# Reworking a Minibinder for Adenosylcobinamide Kinase

Target, adenosylcobinamide kinase from an Actinomycetota bacterium (possibly one domain of it): MQPEINSDISLPLGLIVLLGGARSGKSSLAVELATRSNKTVVFIATAQAHDQDMKNRIVRHQAERPSWTTIESPIELNAALKDCPANSLVIIDCLTLWVSNLMLAGYSETEIHTANTRTLAAIDKRTGTTIAVSNEVGLGIVPETTIGRAYRDVLGRVNQQWVRASSRSLFLVAGMAVDLYEPKELFK

Starting design, a minibinder of 63 residues: MSPDDRAAIVEAILYVMSEFNELVRNGRRPDAIRLLRDYLARNPDLYPFAREVFEGKIEEAEQ

Backbone model:
Amino acid sequence: MQPEINSDISLPLGLIVLLGGARSGKSSLAVELATRSNKTVVFIATAQAHDQDMKNRIVRHQAERPSWTTIESPIELNAALKDCPANSLVIIDCLTLWVSNLMLAGYSETEIHTANTRTLAAIDKRTGTTIAVSNEVGLGIVPETTIGRAYRDVLGRVNQQWVRASSRSLFLVAGMAVDLYEPKELFK
Amino acid sequence: MSPDDRAAIVEAILYVMSEFNELVRNGRRPDAIRLLRDYLARNPDLYPFAREVFEGKIEEAEQ
Repeated sequence: MQPEINSDISLPLGLIVLLGGARSGKSSLAVELATRSNKTVVFIATAQAHDQDMKNRIVRHQAERPSWTTIESPIELNAALKDCPANSLVIIDCLTLWVSNLMLAGYSETEIHTANTRTLAAIDKRTGTTIAVSNEVGLGIVPETTIGRAYRDVLGRVNQQWVRASSRSLFLVAGMAVDLYEPKELFK
Repeated sequence: MSPDDRAAIVEAILYVMSEFNELVRNGRRPDAIRLLRDYLARNPDLYPFAREVFEGKIEEAEQ
């Protein structure tokens, strides 16, 4: 374990987006950044833990974990954000399942866009940092099903919108992080 | 639930829902109900929101 240097960190205001694939470490990084910020943290889970009682029993026997307020919000991210103190640090874990939940609930692509726009507007009004976790879906094998391709397209558009609204976005790959930039900002 | 497993979970649940809807559209409600029941039995760890949606679809199809 490496020695701790700068155990407290200052995060940019606004939105941070962490993108990556399976086992990229994006959720672990979100937790680490929030822990090192020393802010009041609210965790918004878009996938309710079906085994919450089991996880609680395991945690009591194995190791301490951060004890943050958790809001389970599979659909209504905008409402969950309004329930958070405006200056708290919020983790949204994750956009991947949020978009899937909306599709399972029968939302059209237009309704998903509306929900997405309202959610980003709520984030913009906050004074505290928001960290959102999502999967990158443009790399890899194209899904064989029509619904899989539609999901990939919708999540891809949601990811673009969140990254464009962010103060900072990172792509995690192979245990490393790459800063993402608006392409035309690189050629000023 | 591990965030790194979520893309695989999404692919599976959206596929199963698409198959359910196809069976219902083709007048095969008993087959559609069996599909979701079998999936829920094989996947006891499915997160609650998705389970509730599938259970609601089964109930709707039984009416």

The binder faces a mostly greasy patch on the target's helices, including L97, L104, I147 and Y151. Around it lie P74 and I75, a loop from A47 to D51, and charged residues such as R23, K26 and D93. In the starting design, helix 1 of the binder places L14 over the greasy patch and R6 beside D93, while Y47, P48 and F49 cover the loop side.

Structures and binding outcomes here are all computed estimates; nothing has been measured. Each round alters the reference, the best design so far, and a substitution is carried forward only if predicted binding improves.

## Y to H at position 47, R to S at position 51

What happens when loop residue Y47 becomes histidine and R51, on helix 3, becomes serine?

Predicted binding is far weaker, and the starting design remains the reference. Y47 packs on the target's A47, L97 and N101 and hydrogen-bonds to N101; R51 only grazes H50. With both changed, the model finds no reliable placement. Histidine's smaller ring probably covers less of this surface, but the round cannot separate the two substitutions.

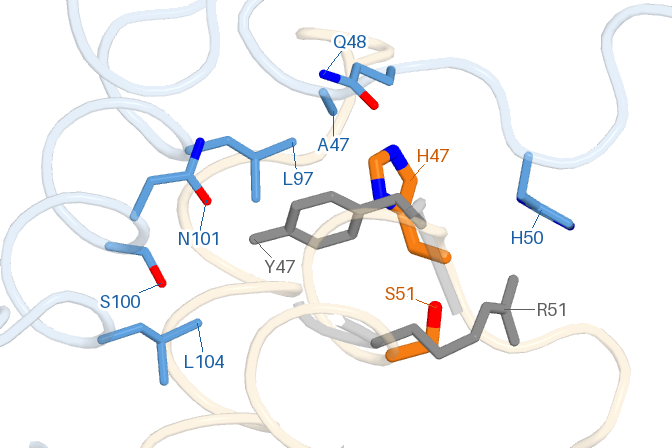
Y to H at position 47 and R to S at position 51, near target residues A47, L97 and N101; old side chains gray, new ones orange, target residues blue, with the variant laid onto the earlier pose. Here and below, any dashes link polar atoms that lie close in one sampled model; a bond that most other predictions lack is treated as absent in the text.

## F to W at position 54

F54 sits on helix 3. Does a larger aromatic ring serve as well there?

It does not: predicted binding is much reduced. F54 has only a slight contact with the target's L104, yet with tryptophan the predicted complex loses its definition. The added bulk may be hard to fit, though so small a contact explains little by itself.

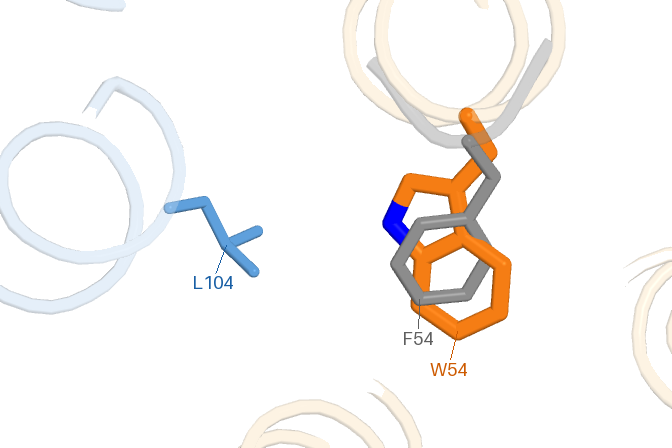
F to W at position 54, near target residue L104, with the variant laid onto the earlier pose.

## F to H at position 49

Can histidine, also aromatic, replace F49 at helix 3?

Predicted binding is far weaker. F49 packs on the target's P74, I75 and N101, and the histidine variant gives no dependable pose. Histidine's ring is smaller and more polar, which likely suits P74 and I75 less well.

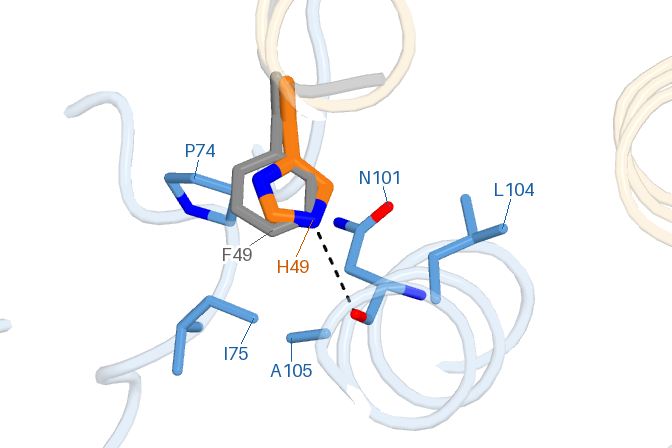
F to H at position 49, near target residues P74, I75 and N101.

## F to L at position 49

What if position 49 stays greasy but gives up its ring?

Predicted binding again drops sharply, and the reference stands. Leucine is nonpolar, yet F49's packing on P74, I75 and N101 is not replaced by any contact the model is sure of. Greasiness alone seems insufficient here; the size of the phenylalanine ring probably matters too.

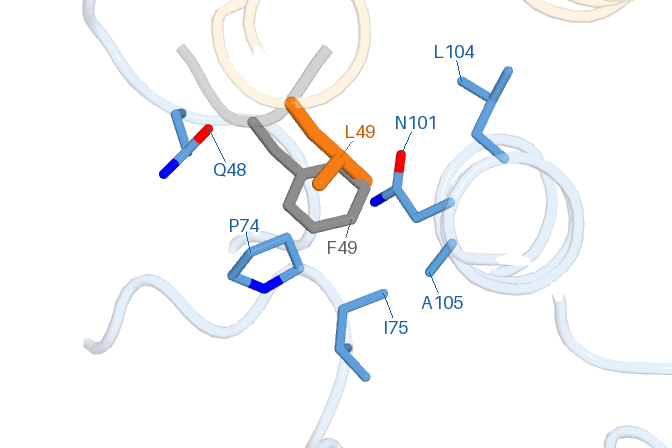
F to L at position 49, near target residues P74, I75 and N101.

## Y to T at position 47

Threonine keeps tyrosine's hydroxyl group but not its ring. Is that enough at position 47?

No, predicted binding is far weaker. Y47 had both packed on A47, L97 and N101 and hydrogen-bonded to N101, and the model cannot place the threonine variant with confidence. The likeliest loss is the broad ring, which threonine is too small to replace.

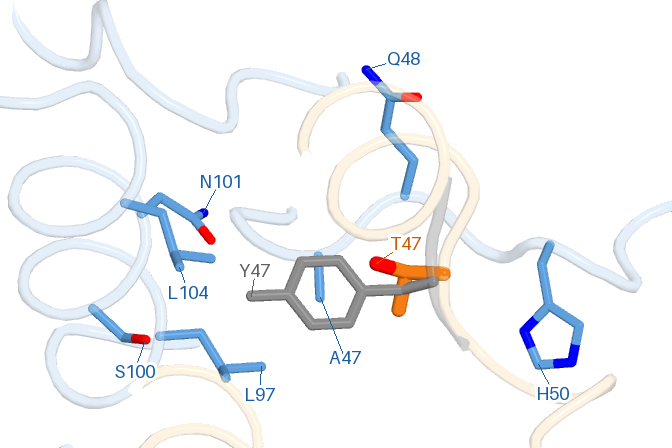
Y to T at position 47, near target residues A47, L97 and N101, with the variant laid onto the earlier pose.

## D to E at position 4, E to N at position 11

How does the design respond when D4, in the first loop, becomes glutamate and E11, on helix 1, becomes asparagine?

Predicted binding is much weaker. D4 packs on the target's A22 and R23, hydrogen-bonds to the backbone of R23 and forms a salt bridge with K26. E11 makes slight contact with P143 and G148. Neither new residue has a trustworthy position. Glutamate keeps the charge but is longer, which may disturb a close fit; still, the blame cannot be assigned to either substitution.

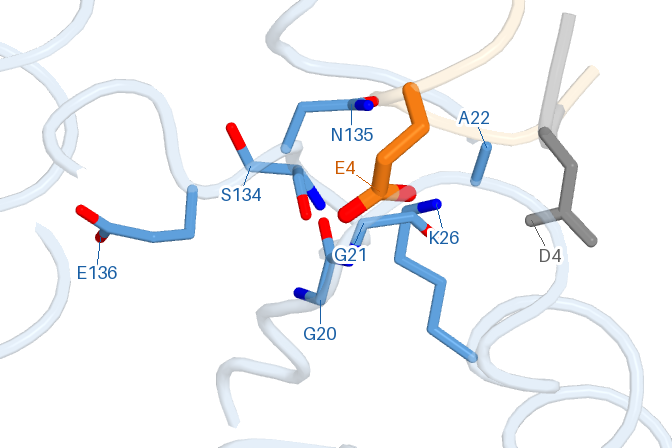
D to E at position 4, near target residues A22 and K26, with the variant laid onto the earlier pose.

## R to L at position 6

R6 is on helix 1. What does it cost to swap its charge for a greasy side chain?

Predicted binding is essentially unchanged, so the substitution is not carried forward. R6 has a salt bridge and a hydrogen bond with D93 and packs on C94 and L97. L6 gives up the polar contacts and packs on T96 and L97. Elsewhere, Y15 gains packing on I147 while D4 loses its hydrogen bond to R23. Greasy contact appears to offset the lost charge pairing.

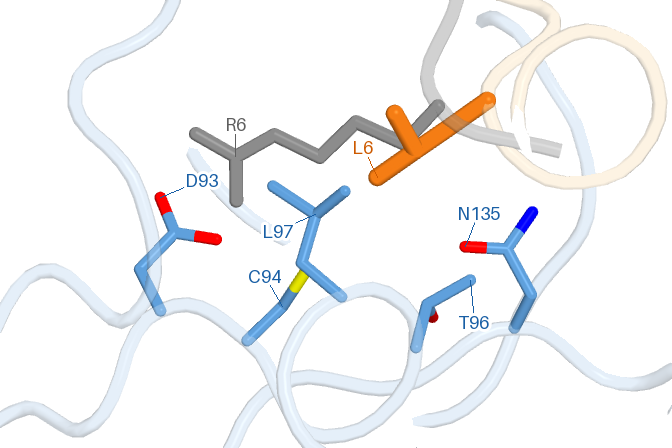
R to L at position 6, near target residues D93, C94, T96 and L97.

## L to D at position 14, R to L at position 51

What follows from putting a negative charge at position 14, on helix 1, while R51 becomes leucine?

Predicted binding is far weaker. L14 packs on the target's M103, L104, I147 and Y151, and the double variant has no convincing pose. A charged side chain is a poor match for such greasy surroundings, a probable cause, although R51 changes too.

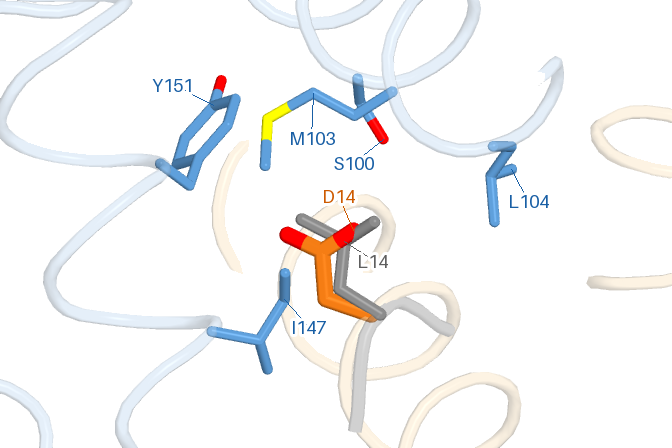
L to D at position 14, near target residues M103, L104, I147 and Y151, with the variant laid onto the earlier pose.

## L to N at position 14, D to E at position 45

Would a polar but uncharged residue do better at position 14, with loop residue D45 lengthened to glutamate?

Predicted binding is again far weaker. The binder shifts to a different pose, in which N14 leaves the M103, L104, I147 and Y151 patch and lies against H50. D45 had packed on H50 and hydrogen-bonded to it through its backbone; E45 keeps no lasting contact. Asparagine's polarity suits the greasy patch poorly, but either substitution could be responsible.

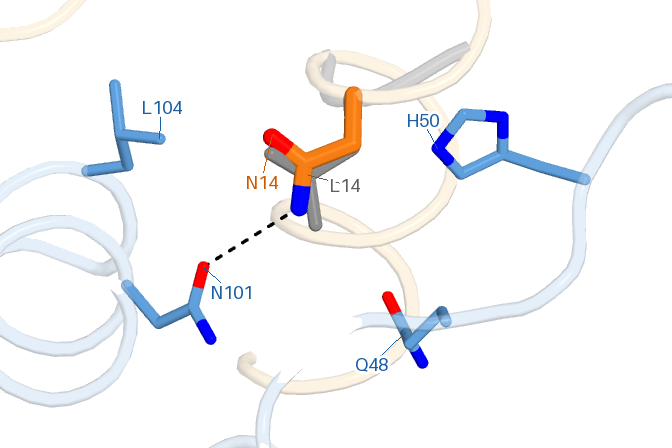
L to N at position 14, near target residues H50, N101 and L104, with the old binder laid onto the new pose.

## P to N at position 48

P48 opens helix 3 beside the target's 47 to 51 loop. What does asparagine change?

Predicted binding is improved, and this variant becomes the reference. P48 merely packs on Q48 and H50. N48 forms a backbone-to-backbone hydrogen bond with Q48, and its side chain hydrogen-bonds to the backbone of Q48 and H50. Asparagine's polar side chain can make bonds that proline's cannot, which probably accounts for the gain.

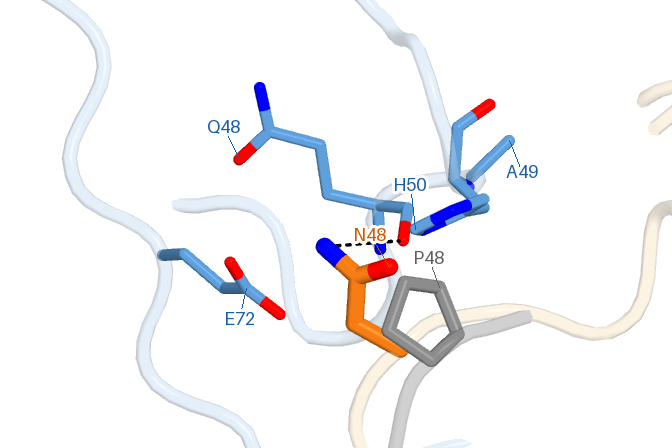
P to N at position 48, near target residues Q48, A49 and H50.

## L to A at position 14, V to L at position 53

Now building on N48, can position 14 shrink to alanine while V53, on helix 3, grows to leucine?

Predicted binding is far weaker, and the N48 design stays. L14 fills the space among M103, L104, I147 and Y151, whereas V53 only brushes L104. The pair leaves no well-defined complex. Alanine is nonpolar but small, so lost packing is a fair guess, with V53's share unknown.

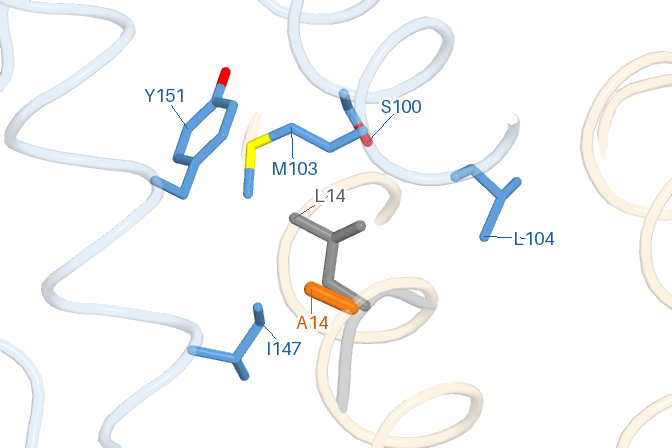
L to A at position 14, near target residues M103, L104, I147 and Y151, with the variant laid onto the earlier pose.

## L to I at position 46, A to T at position 50

What do two modest substitutions do together, one in the loop before helix 3 and one on the helix?

Predicted binding is stronger, and both are carried forward. L46 had scarcely met H50; I46 forms a backbone-to-backbone hydrogen bond with it. T50 packs on L104, which A50 hardly reached, perhaps because threonine is larger. Y47 meanwhile loses its hydrogen bond to N101 and its packing there. The gain belongs to the pair, not to either one.

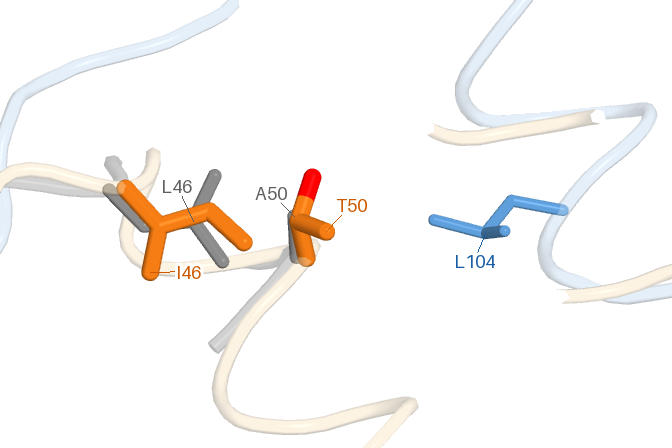
L to I at position 46 and A to T at position 50, near target residue L104.

## E to V at position 11

Does E11 need its charge?

Apparently not: predicted binding is about the same, and the reference keeps glutamate. E11 packs on P143, while V11 packs on Y151 instead. One modest contact replaces another, which fits the flat result.

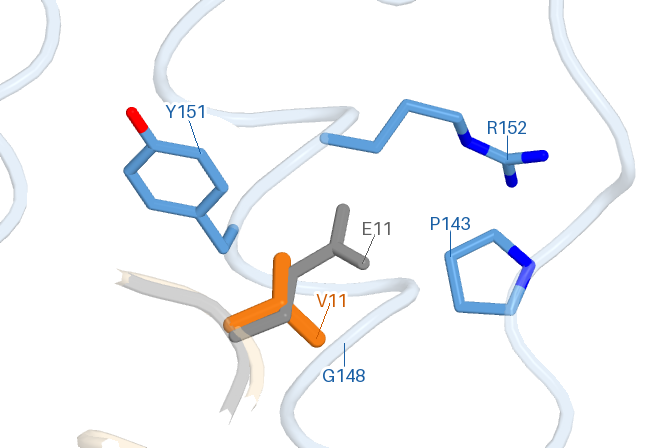
E to V at position 11, near target residues P143, G148 and Y151.

## D to E at position 45

What does a slightly longer side chain of the same charge do at position 45, this time alone?

Predicted binding is far weaker. D45 lightly touches A49, H50 and D51, and with glutamate the model commits to no pose. Since the charge is unchanged, the extra length is the likelier problem.

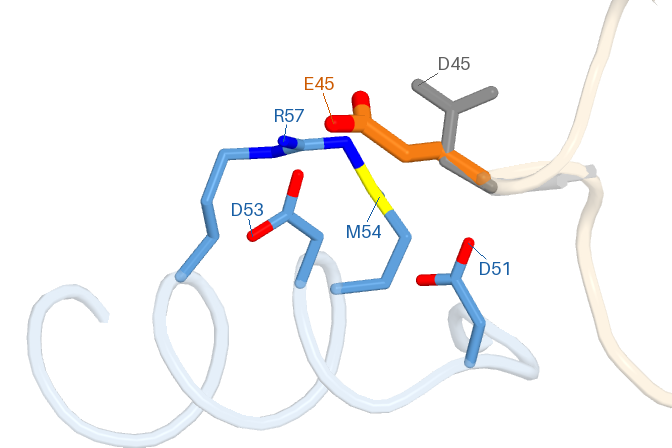
D to E at position 45, near target residues D51, M54 and R57, with the variant laid onto the earlier pose.

## P to S at position 44

P44 lies in the loop and has no steady contact with the target. Is it free to change?

Predicted binding is far weaker with serine. S44 has no steady contact either, so the contacts do not explain the drop.

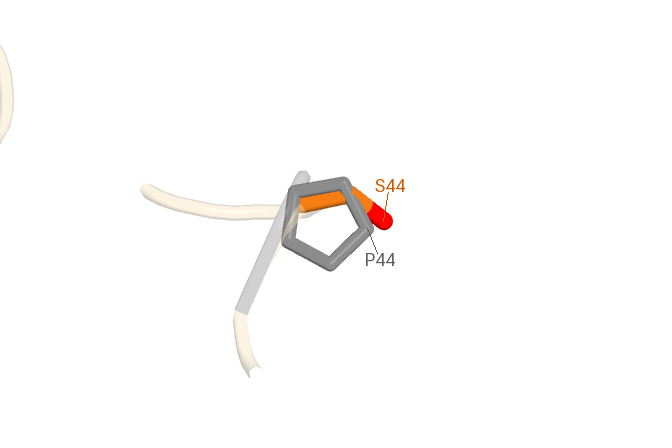
P to S at position 44, with the old binder laid onto the new pose; no target residue is close enough to be drawn.

## D to L at position 45, R to K at position 51

And if position 45 turns greasy while R51 keeps its charge as lysine?

Predicted binding is far weaker once more. D45's light contacts with A49, H50 and D51, and R51's with H50, give way to an uncertain pose. Leucine, like glutamate, is bulkier than aspartate, which may be the trouble, though R51 changes as well.

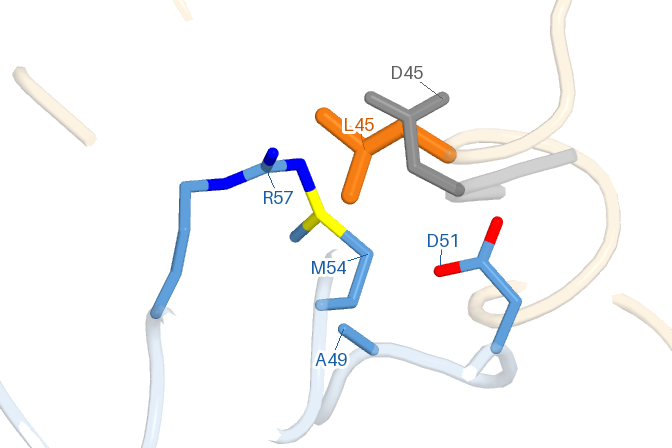
D to L at position 45, near target residues A49, D51 and M54, with the variant laid onto the earlier pose.

## F to L at position 49, R to A at position 51

Does the improved reference tolerate leucine at position 49, with R51 cut back to alanine?

Predicted binding falls steeply, and the reference holds. F49 still packs on P74, I75 and N101, and the model cannot settle the variant. Leucine alone had the same effect in the starting design, so the missing ring is a reasonable suspect; alanine's part is unresolved.

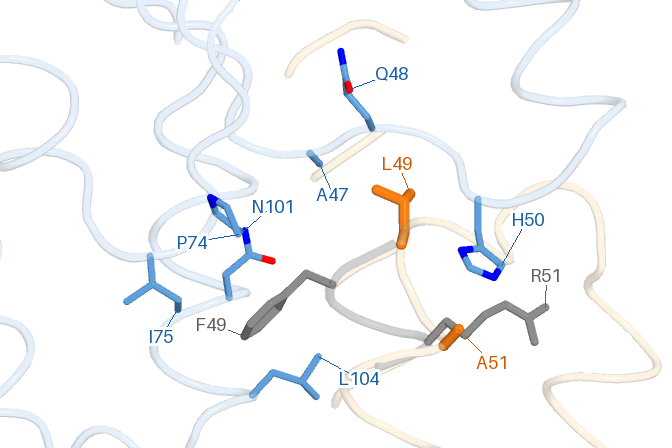
F to L at position 49 and R to A at position 51, near target residues P74, I75, N101 and H50, with the variant laid onto the earlier pose.

## The resulting design

The best design carries I46, N48 and T50, and its predicted binding is far stronger than the starting design's. I46 and N48 hold the target's loop at Q48, A49 and H50 through hydrogen bonds, T50 packs on L104, and L14 and F49 keep their original packing.

Final design: MSPDDRAAIVEAILYVMSEFNELVRNGRRPDAIRLLRDYLARNPDIYNFTREVFEGKIEEAEQ

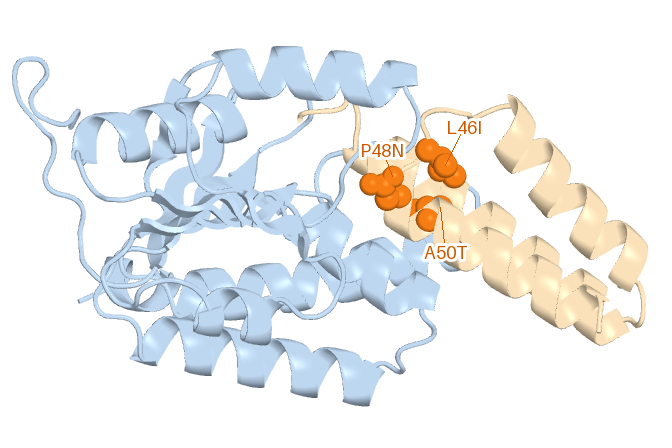
The whole final complex, target pale blue and binder pale orange, with the side chains that differ from the start as orange spheres.

## What this target wants from a binder

The predictions favor a large aromatic side chain at position 49, against P74 and I75: both histidine and leucine fail there alone. Position 47 also favors tyrosine over threonine, and its ring over A47 and L97 seems to matter more than the hydrogen bond to N101, which the best design lacks.

Position 14 probably needs a sizeable greasy residue facing M103, L104, I147 and Y151. Aspartate, asparagine and alanine all do badly, but always beside a second substitution.

Against the loop from Q48 to H50, hydrogen bonding pays: asparagine at position 48 helps by itself, while isoleucine at 46 and threonine at 50 help as a pair. Aspartate is best kept at position 45, since glutamate alone is harmful.

Positions 6 and 11 are more forgiving, accepting leucine and valine without clear gain or loss. Avoid tryptophan at position 54 and serine at 44, even though neither original residue has much contact. Position 4 remains uncertain, and so does 51, because neither is ever changed alone.